Designing a minibinder against a bacterial DUF4406 domain-containing protein

Target sequence: MSKPVVYIASPYTKGDVAMNTHFQCKTFDTLLTDGKVWPIAPLWSHFQHTVFPRPYADWIAYDQALLPLYDACLRLTAHLPQVGYTQTESSGADGEVETFKRLGKPVFYSVEELYRWVDSRNAG

Starting binder sequence: MEEILKEIYDLIGEIAEKGKDDPFIQMGVIFLLKLVPISSKEEQKVENLLEVVKEVYEQVSKQ

A model of the two together, with the target as the first chain:
């Protein structure tokens, strides 16, 4: 089977934007390095906003409109223990999870859970 | 707080110089510069941003 495309749903605006963004980038890098899935995240929307800002509702609508293209969702707490940072709450990420559930697509809450699912698909 | 902000800007400048021929690193520099005014509203967020910038510097220095 081809590698699944997995959407990373984690906090952005709630809490500390810098920590949330860094966490999402680290998660992306880990998934890409491990090579079991194709990671996708709304990181371009974040960068695009910093250059040409628009109302956040536009980004929410844009990111939501793309979710049907992806195979699964990885919903994570933004956690950077070396600086004592944790942010779980995110209405945006929770809304994205609800969209994946409505589409009948799997949602995972840890990389370990995600990889168990990937391994079971490949084992046939 | 002003001393931490100066350190942040100095490191971003070093990242920009190390990555001067890498357009993806230059995009990252733009993003880091935009985070400064967002983070500068609280001392803890400024300290957190410094740690992020240090990590980015270490990653770029491995190139």
């Amino acid at each position: 089977m081809s590698k699944p495309v997995v959407y990373i749903a984690s906090p952005y605006t709630k809490g500390d934007v810098a920590m949330n963004t860094h966490f999402q980038c680290k998660t992306f890098d880990t998934l890409l390095t491990d090579g079991k899935v194709w990671p996708i995240a709304p990181l371009w929307s974040h960068f695009q906003h910093t250059v040409f800002p628009r109302p956040y509702a536009d980004w929410i609508a844009y990111d939501q409109a793309l979710l049907p293209l992806y195979d699964a969702c990885l919903r994570l707490t933004a956690h950077l223990p070396q600086v004592g940072y944790t942010q779980t709450e995110s209405s945006g990420a929770d809304g994205e999870v609800e969209t994946f559930k409505r589409l009948g697509k799997p949602v995972f809450y840890s990389v370990e859970e995600l990889y168990r699912w990937v391994d079971s698909r490949n084992a046939g | 707080m002003e001393e931490i902000l100066k350190e942040i800007y100095d490191l971003i400048g070093e990242i920009a110089e190390k990555g001067k021929d890498d357009p993806f690193i230059q995009m990252g520099v733009i993003f880091l510069l935009k985070l400064v005014p967002i983070s500068s509203k609280e001392e803890q967020k400024v300290e957190n941003l410094l740690e992020v910038v240090k990590e980015v510097y270490e990653q770029v220095s491995k190139q």

All structures and effects on binding described here are computed, not measured.

1. Problem: What does mutating the binder's glutamate 55 to glutamine, in helix 3, do to the starting design? Solution: The mutation is predicted to be neutral. Neither sequence settles into a reliable position on the target, so there are no contacts to compare. The starting design is kept.

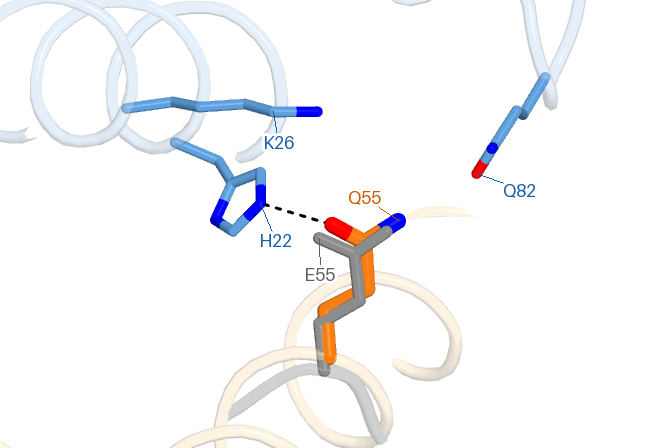
Glutamate 55 to glutamine near target His22, Lys26 and Gln82, with the old side chain gray, the new one orange and target residues blue. Only one of the repeated predictions is pictured each time, with dashes for its possible hydrogen bonds; only those that persist from model to model count as bonds in the text.

2. Problem: Also in helix 3, what follows from mutating glutamate 51 to tryptophan? Solution: The modelled interaction gets much stronger. The binder now docks in a defined way, with Trp51 against the target's Met19, His22, Leu80 and Val83. A broad aromatic ring probably suits this largely nonpolar patch better than a carboxylate, which is costly to bury. This variant becomes the best design so far.

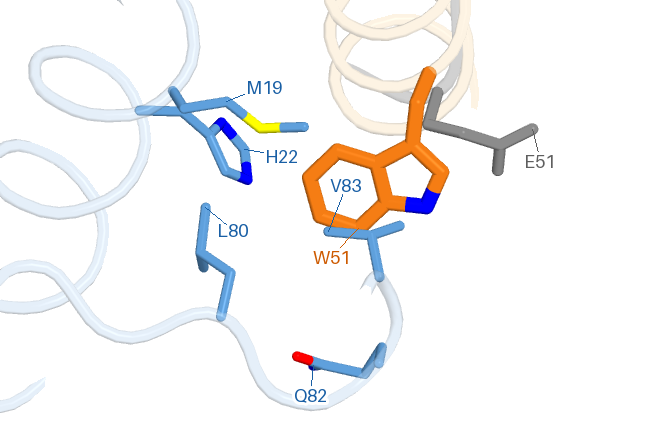
Glutamate 51 to tryptophan, with target Met19, His22, Leu80, Gln82 and Val83.

3. Problem: How does the Trp51 design respond to methionine 27 to tryptophan and lysine 34 to threonine in helix 2, plus glutamate 55 to histidine? Solution: The set is predicted to impair binding and is dropped. Trp27 keeps target Phe47 but loses Trp44, the short Thr34 only grazes target Thr50, and His55 still meets target His22. Other contacts slip too, including that of binder Trp51 with target Leu80.

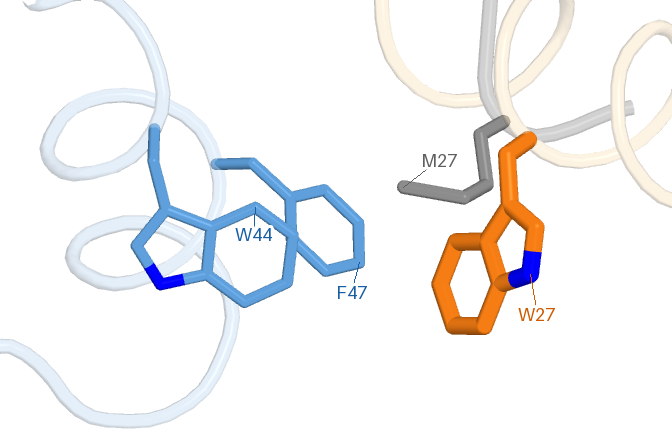
Methionine 27 to tryptophan, with target Trp44 and Phe47.

4. Problem: What is the effect of valine 52 to tyrosine, in helix 3? Solution: The modelled interaction gets weaker, so valine stays. Tyrosine touches the same target residues, Ala18, Met19 and His22. Although some contacts form nearby, binder Asn48 stops resting against target Asp16, and binder Glu55 leaves target His22. The larger ring may displace its neighbours.

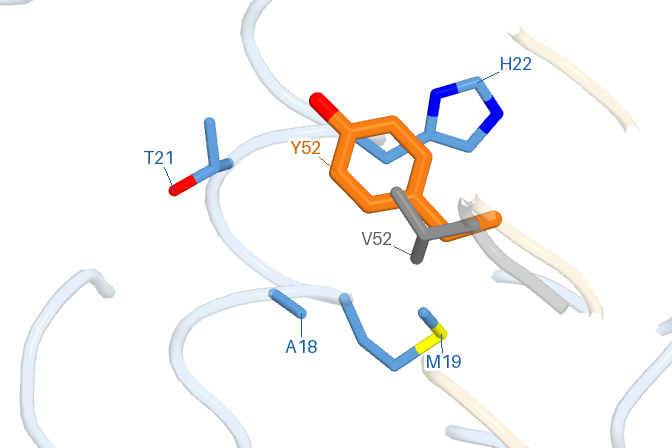
Valine 52 to tyrosine, with target Ala18, Met19, Thr21 and His22.

5. Problem: A variant combines methionine 27 to tyrosine, isoleucine 30 to threonine and glutamate 55 to arginine. How does it fare? Solution: It is predicted to be strongly deleterious and is discarded. Tyr27 trades target Trp44 for Val51, Thr30 moves from target Phe47 to Thr50, and binder Phe31 loses Thr50. Arg55 remains against target His22. Poorer nonpolar cover of the target's aromatic rings may contribute.

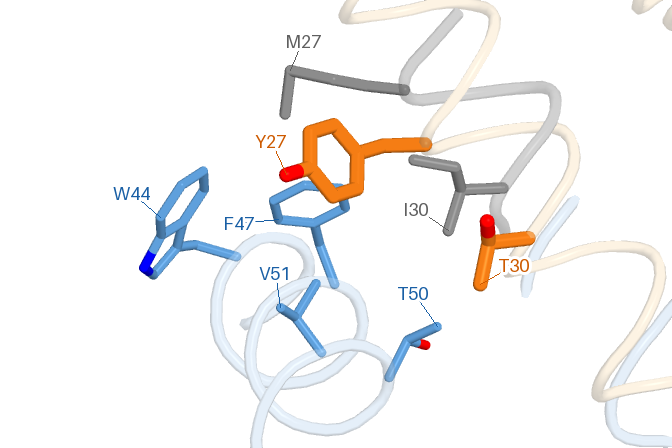
Methionine 27 to tyrosine and isoleucine 30 to threonine, with target Trp44, Phe47, Thr50 and Val51.

6. Problem: What about methionine 27 to histidine, with asparagine 48 to valine and leucine 49 to tyrosine in helix 3? Solution: Predicted binding is greatly impaired, and the variant, which has no dependable placement, is dropped. Asn48 had hydrogen-bonded to target Asp16, which valine's side chain cannot do. Met27 had covered target Trp44 and Phe47, while Leu49 only brushed Ala18. Their separate effects are unknown.

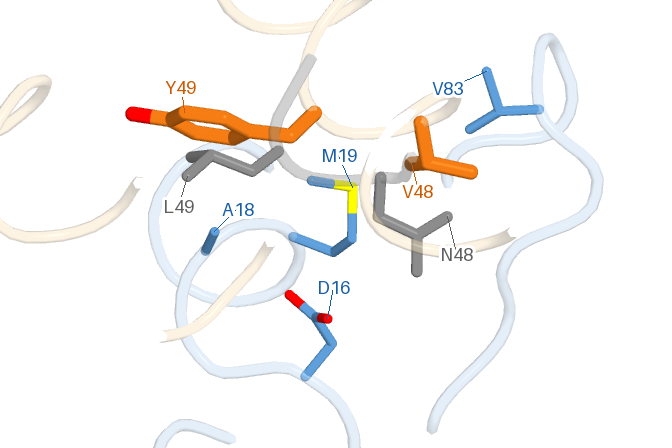
Asparagine 48 to valine and leucine 49 to tyrosine, with target Asp16, Ala18, Met19 and Val83.

7. Problem: What results from leucine 35 to phenylalanine in helix 2, asparagine 48 to valine and glutamate 55 to glutamine? Solution: The modelled interaction gets much weaker, and none is kept. Docking becomes uncertain. Binder Asn48 again gives up its hydrogen bond, and phenylalanine may be too bulky where Leu35 met target Ala18.

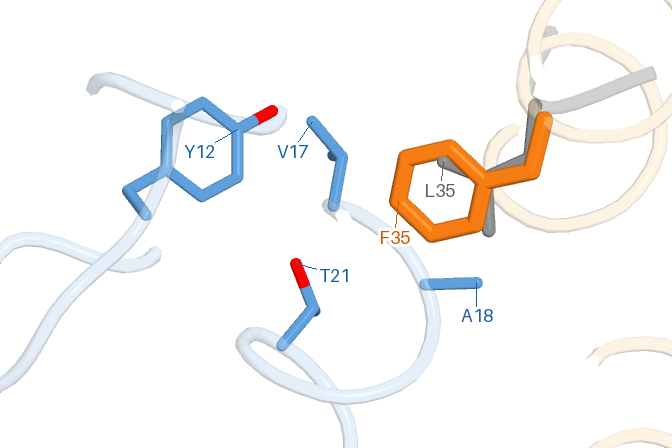
Leucine 35 to phenylalanine, with target Tyr12, Val17, Ala18 and Thr21.

8. Problem: How do phenylalanine 31 to tyrosine and lysine 34 to tyrosine in helix 2, with valine 46 to alanine in helix 3, affect the design? Solution: Together they are predicted to improve binding, and all are carried forward. Tyr31 retains phenylalanine's contacts with target Thr21, His46 and Thr50, and adds hydrogen bonds to Tyr12 and Thr21. Tyr34 reaches target His49 as well as Thr50. Position 46 makes no lasting contact either way. The tyrosines plausibly explain the gain, though neither is tested alone.

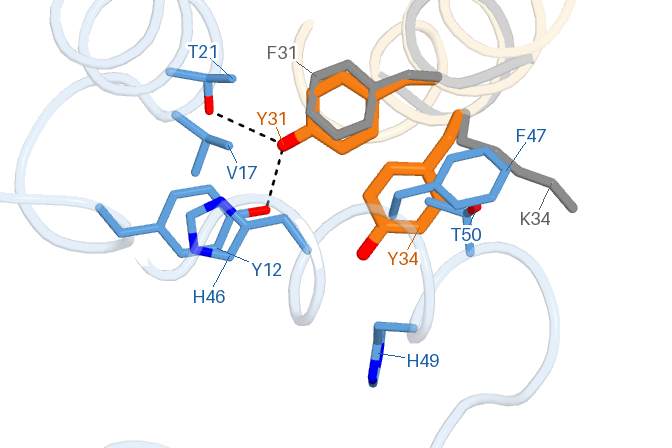
Phenylalanine 31 and lysine 34 to tyrosine, with target Tyr12, Thr21, His46, His49 and Thr50.

9. Problem: On this new background, what do tyrosine 31 to lysine, leucine 49 to tyrosine and glutamate 55 to alanine do? Solution: They are predicted to be highly deleterious and are rejected. The binder can no longer be placed reliably. Lysine probably cannot replace Tyr31's combination of ring and hydroxyl, although the removal of Glu55 from target His22 or the added bulk at position 49 could also matter.

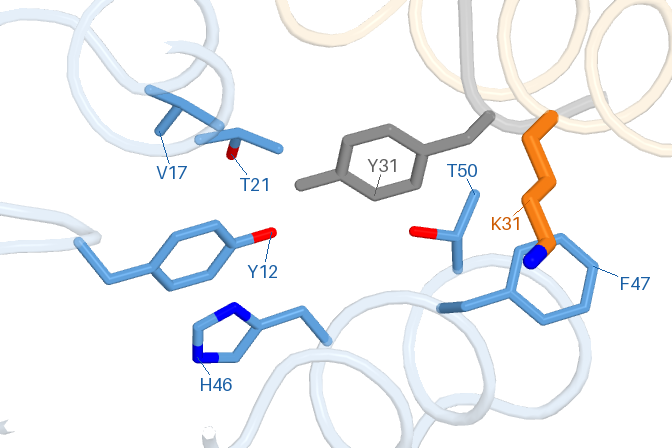
Tyrosine 31 to lysine, with target Tyr12, Thr21, His46 and Thr50.

10. Problem: What happens with isoleucine 30 to tyrosine, lysine 45 to glutamate in helix 3, and asparagine 48 to aspartate? Solution: The modelled interaction weakens sharply, leaving no trustworthy arrangement, and the variant is dropped. Ile30 had touched target Phe47, and Lys45 and Asn48 had hydrogen-bonded to the target's Gly15 backbone and Asp16, respectively. Carboxylates placed near Asp16 may be repelled.

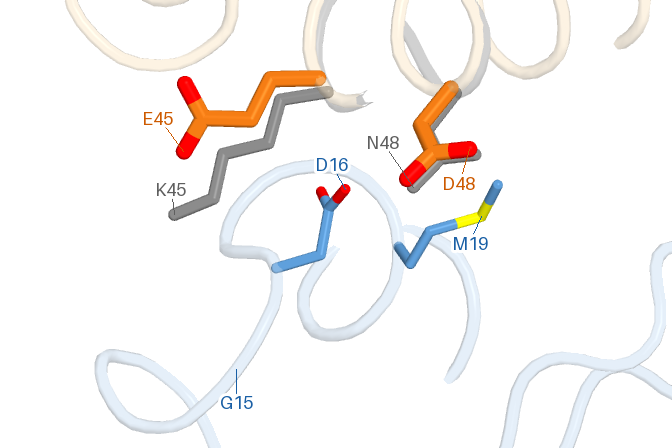
Asparagine 48 to aspartate and lysine 45 to glutamate, with target Gly15, Asp16 and Met19.

11. Problem: How does the design take leucine 35 to isoleucine, lysine 45 to histidine and asparagine 48 to threonine? Solution: The combination is predicted to impair binding severely and is not kept. With docking unresolved, the former contacts with target Ala18, Gly15 and Asp16 cannot be followed. Threonine is polar but may be too short to stand in for Asn48.

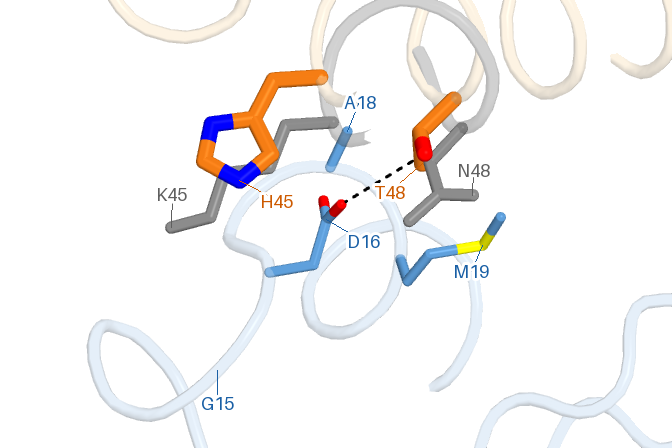
Asparagine 48 to threonine and lysine 45 to histidine, with target Gly15, Asp16, Ala18 and Met19.

12. Problem: What comes of aspartate 22 to asparagine in a binder loop, lysine 45 to methionine and glutamate 55 to aspartate? Solution: The set is predicted to be beneficial and gives the best design so far. Asp55 adds a hydrogen bond to target His22, which glutamate merely touched, perhaps because the shorter side chain positions its carboxylate better. Met45 lies against target Asp16, giving up lysine's bond to the Gly15 backbone. Binder residue 22 has no persistent contact before or after. The gain cannot be assigned to one mutation.

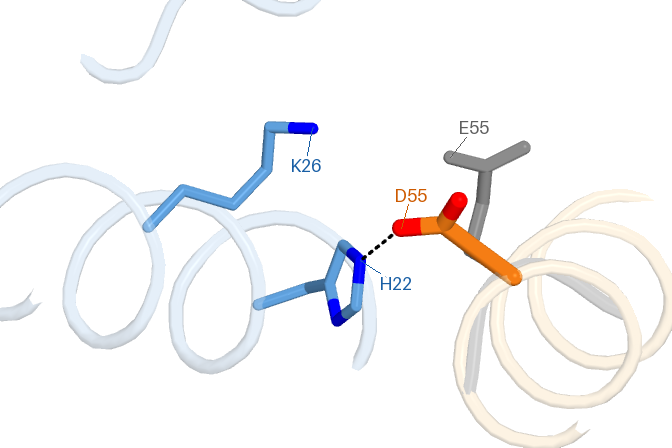
Glutamate 55 to aspartate, with target His22 and Lys26.

13. Problem: What is the effect of glutamate 47 to lysine, valine 52 to tyrosine and glutamine 59 to lysine, all in helix 3? Solution: The variant is predicted to be neutral and is not adopted. Positions 47 and 59 stay clear of the target. Tyr52 keeps target His22 but loses Ala18, and binder Met27, Asn48 and Trp51 lose packing against Trp44, Asp16 and Leu80, respectively. The contacts do not explain why predicted binding holds up.

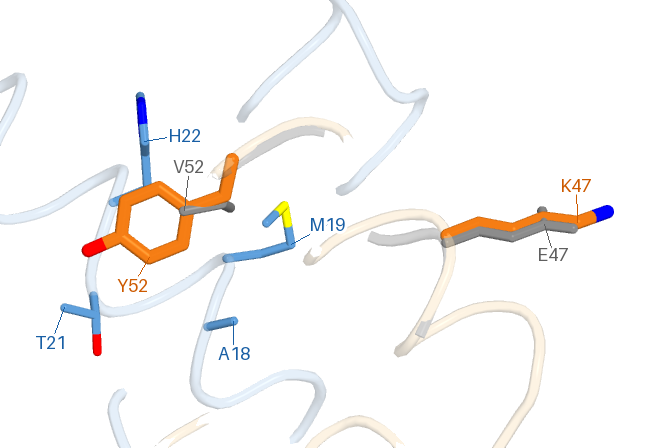
Valine 52 to tyrosine and glutamate 47 to lysine, with target Ala18, Met19, Thr21 and His22.

14. Problem: What does valine 52 to tyrosine do alone in the best design so far? Solution: It is predicted to impair binding, and valine is retained. The ring adds target Met19 to valine's Ala18 and His22, but binder Asn48 and Asp55 no longer fit snugly against target Asp16 and His22. As in variant 4, local bulk seems to cost neighbouring contacts.

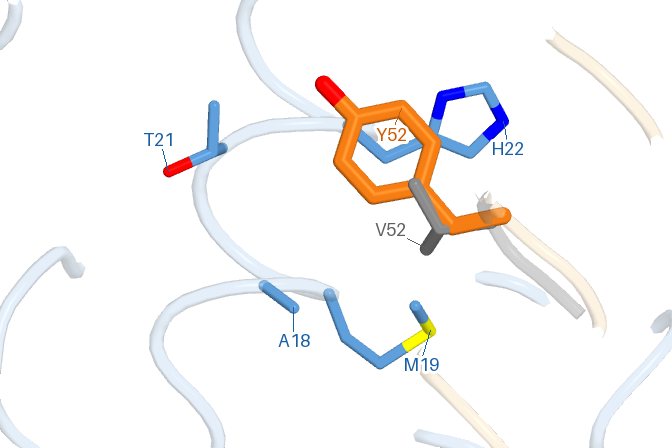
Valine 52 to tyrosine, with target Ala18, Met19, Thr21 and His22.

15. Problem: What if valine 52 to tyrosine comes with glutamate 42 to serine in a loop and tyrosine 57 to lysine in helix 3? Solution: The modelled interaction gets far weaker, and the variant is discarded. Tyr52 exchanges target Ala18 for Met19, and binder Asn48 again loses packing against target Asp16. Positions 42 and 57 form no stable target contacts, so the size of the drop is unexplained.

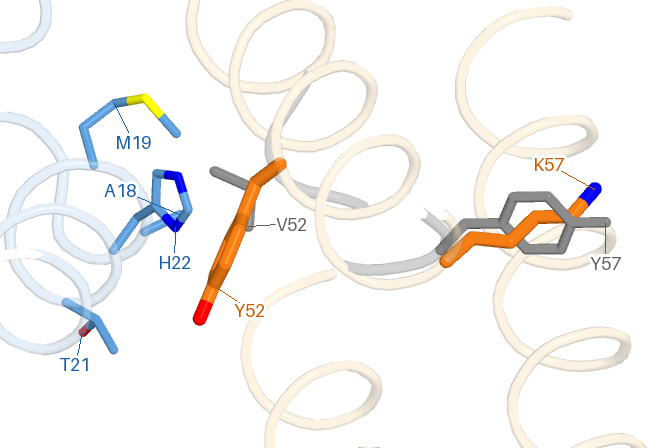
Valine 52 to tyrosine and tyrosine 57 to lysine, with target Ala18, Met19, Thr21 and His22.

16. Problem: How do methionine 27 to leucine, isoleucine 30 to valine and leucine 35 to valine fare in helix 2? Solution: They are predicted to be deleterious and are dropped. Leu27 loses target Trp44 and Val35 loses target Val17, while Val30 keeps Phe47. Binder Tyr31 and Asn48 also lose packing against target His46 and Asp16. The shorter side chains probably leave this surface less well covered.

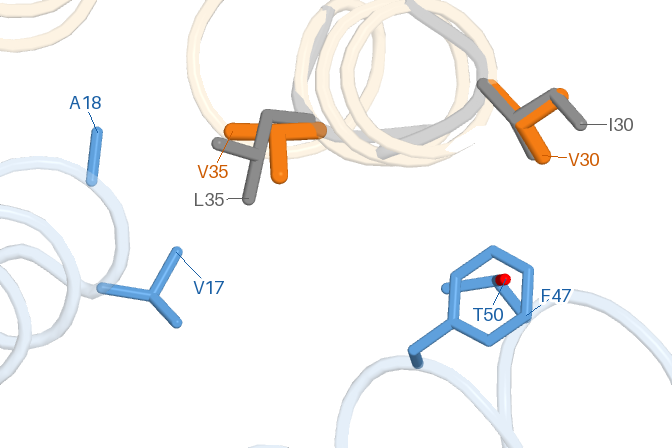
Leucine 35 and isoleucine 30 to valine, with target Val17, Ala18, Phe47 and Thr50.

17. Problem: What follows from leucine 35 to lysine, tryptophan 51 to proline and aspartate 55 to serine? Solution: Predicted binding is drastically impaired, no credible docking remains, and the variant is rejected. It removes the Trp51 ring and the Asp55 carboxylate, and puts a charge where Leu35 met the target's nonpolar Val17 and Ala18. Proline may also distort helix 3.

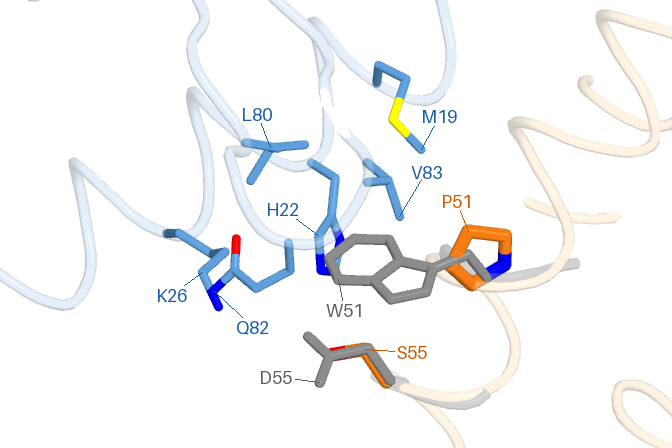
Tryptophan 51 to proline and aspartate 55 to serine, laid onto the earlier design's pose, with target Met19, His22, Leu80 and Val83.

18. Problem: What do methionine 27 to phenylalanine, leucine 35 to proline and tryptophan 51 to tyrosine do together? Solution: The modelled interaction gets much weaker, so none is kept. Phe27 preserves methionine's contacts, but Pro35 loses target Val17. Tyr51 hydrogen-bonds to target Gln82 while losing His22 and Leu80. Binder Tyr31 loses its hydrogen bonds, though Tyr34 gains one to target Tyr12. A smaller ring at 51 and a proline in helix 2 may both contribute.

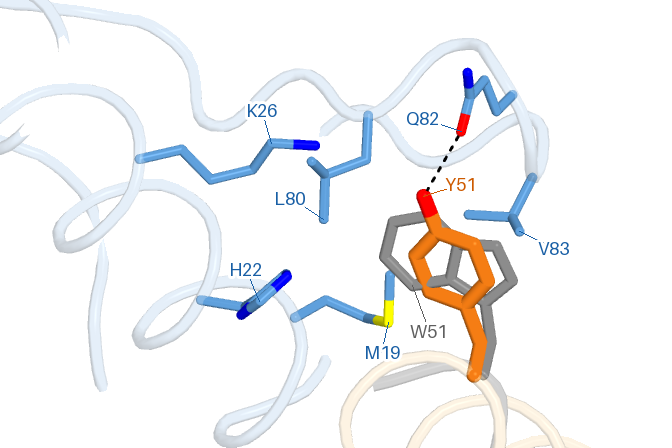
Tryptophan 51 to tyrosine, with target Met19, His22, Leu80, Gln82 and Val83.

19. Problem: What is the effect of asparagine 48 to glycine alone? Solution: It is predicted to be strongly deleterious, and asparagine stays. Glycine loses the hydrogen bond to target Asp16 and only skims Asp16 and Met19. Binder Met45 also leaves Asp16, while Leu49 and Val52 gain contacts with target Ala18 and Met19. Asparagine's amide appears important, though glycine may also loosen the helix.

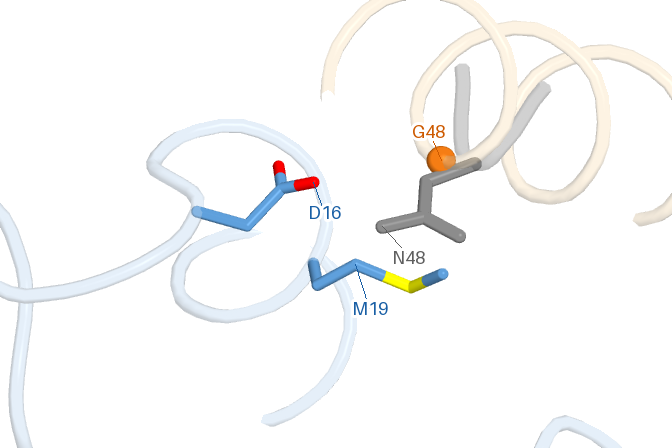
Asparagine 48 to glycine, with target Asp16 and Met19.

The best design overall is variant 12, which carries the mutations of variants 2, 8 and 12. It docks confidently and is predicted to bind far better than the start.

Final binder sequence: MEEILKEIYDLIGEIAEKGKDNPFIQMGVIYLLYLVPISSKEEQMAENLLWVVKDVYEQVSKQ

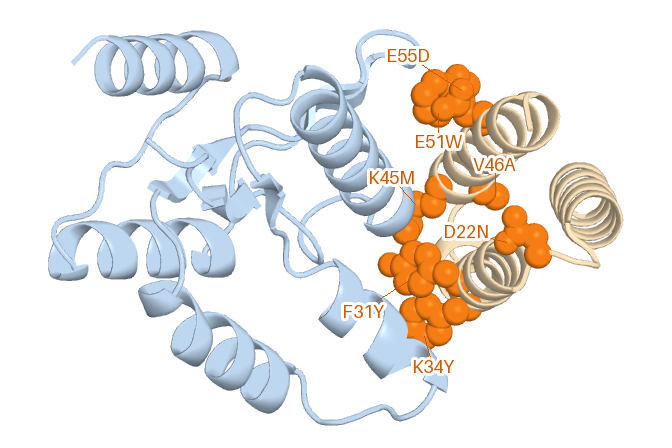
The final complex, with the target pale blue, the binder pale orange and side chains that differ from the start as orange spheres.

The predictions favor a binder that meets this target with helices 2 and 3. The clearest preferences, each backed by a single mutation, lie in binder helix 3: tryptophan at 51 over target Met19, His22, Leu80 and Val83, asparagine at 48 hydrogen-bonded to target Asp16, and a compact valine at 52 against target Ala18 and His22. Aspartate at 55, bonded to target His22, and methionine at 45, beside target Asp16, are supported only in combination.

The evidence for helix 2 also comes from combined mutations. It favors nonpolar side chains with enough reach: binder Met27 and Ile30 at the target's Trp44 and Phe47 patch, and Leu35 at target Val17 and Ala18, with the unmutated Ile38 also touching Val17. Tyrosines suit binder positions 31 and 34, the former hydrogen-bonding to target Tyr12 and Thr21 and the latter covering His49 and Thr50.

The predictions argue against replacing Asn48 or placing tyrosine at 52. More tentatively, they disfavor shortening the nonpolar side chains of helix 2, putting prolines in the contact helices, and adding charges at nonpolar patches or carboxylates beside target Asp16.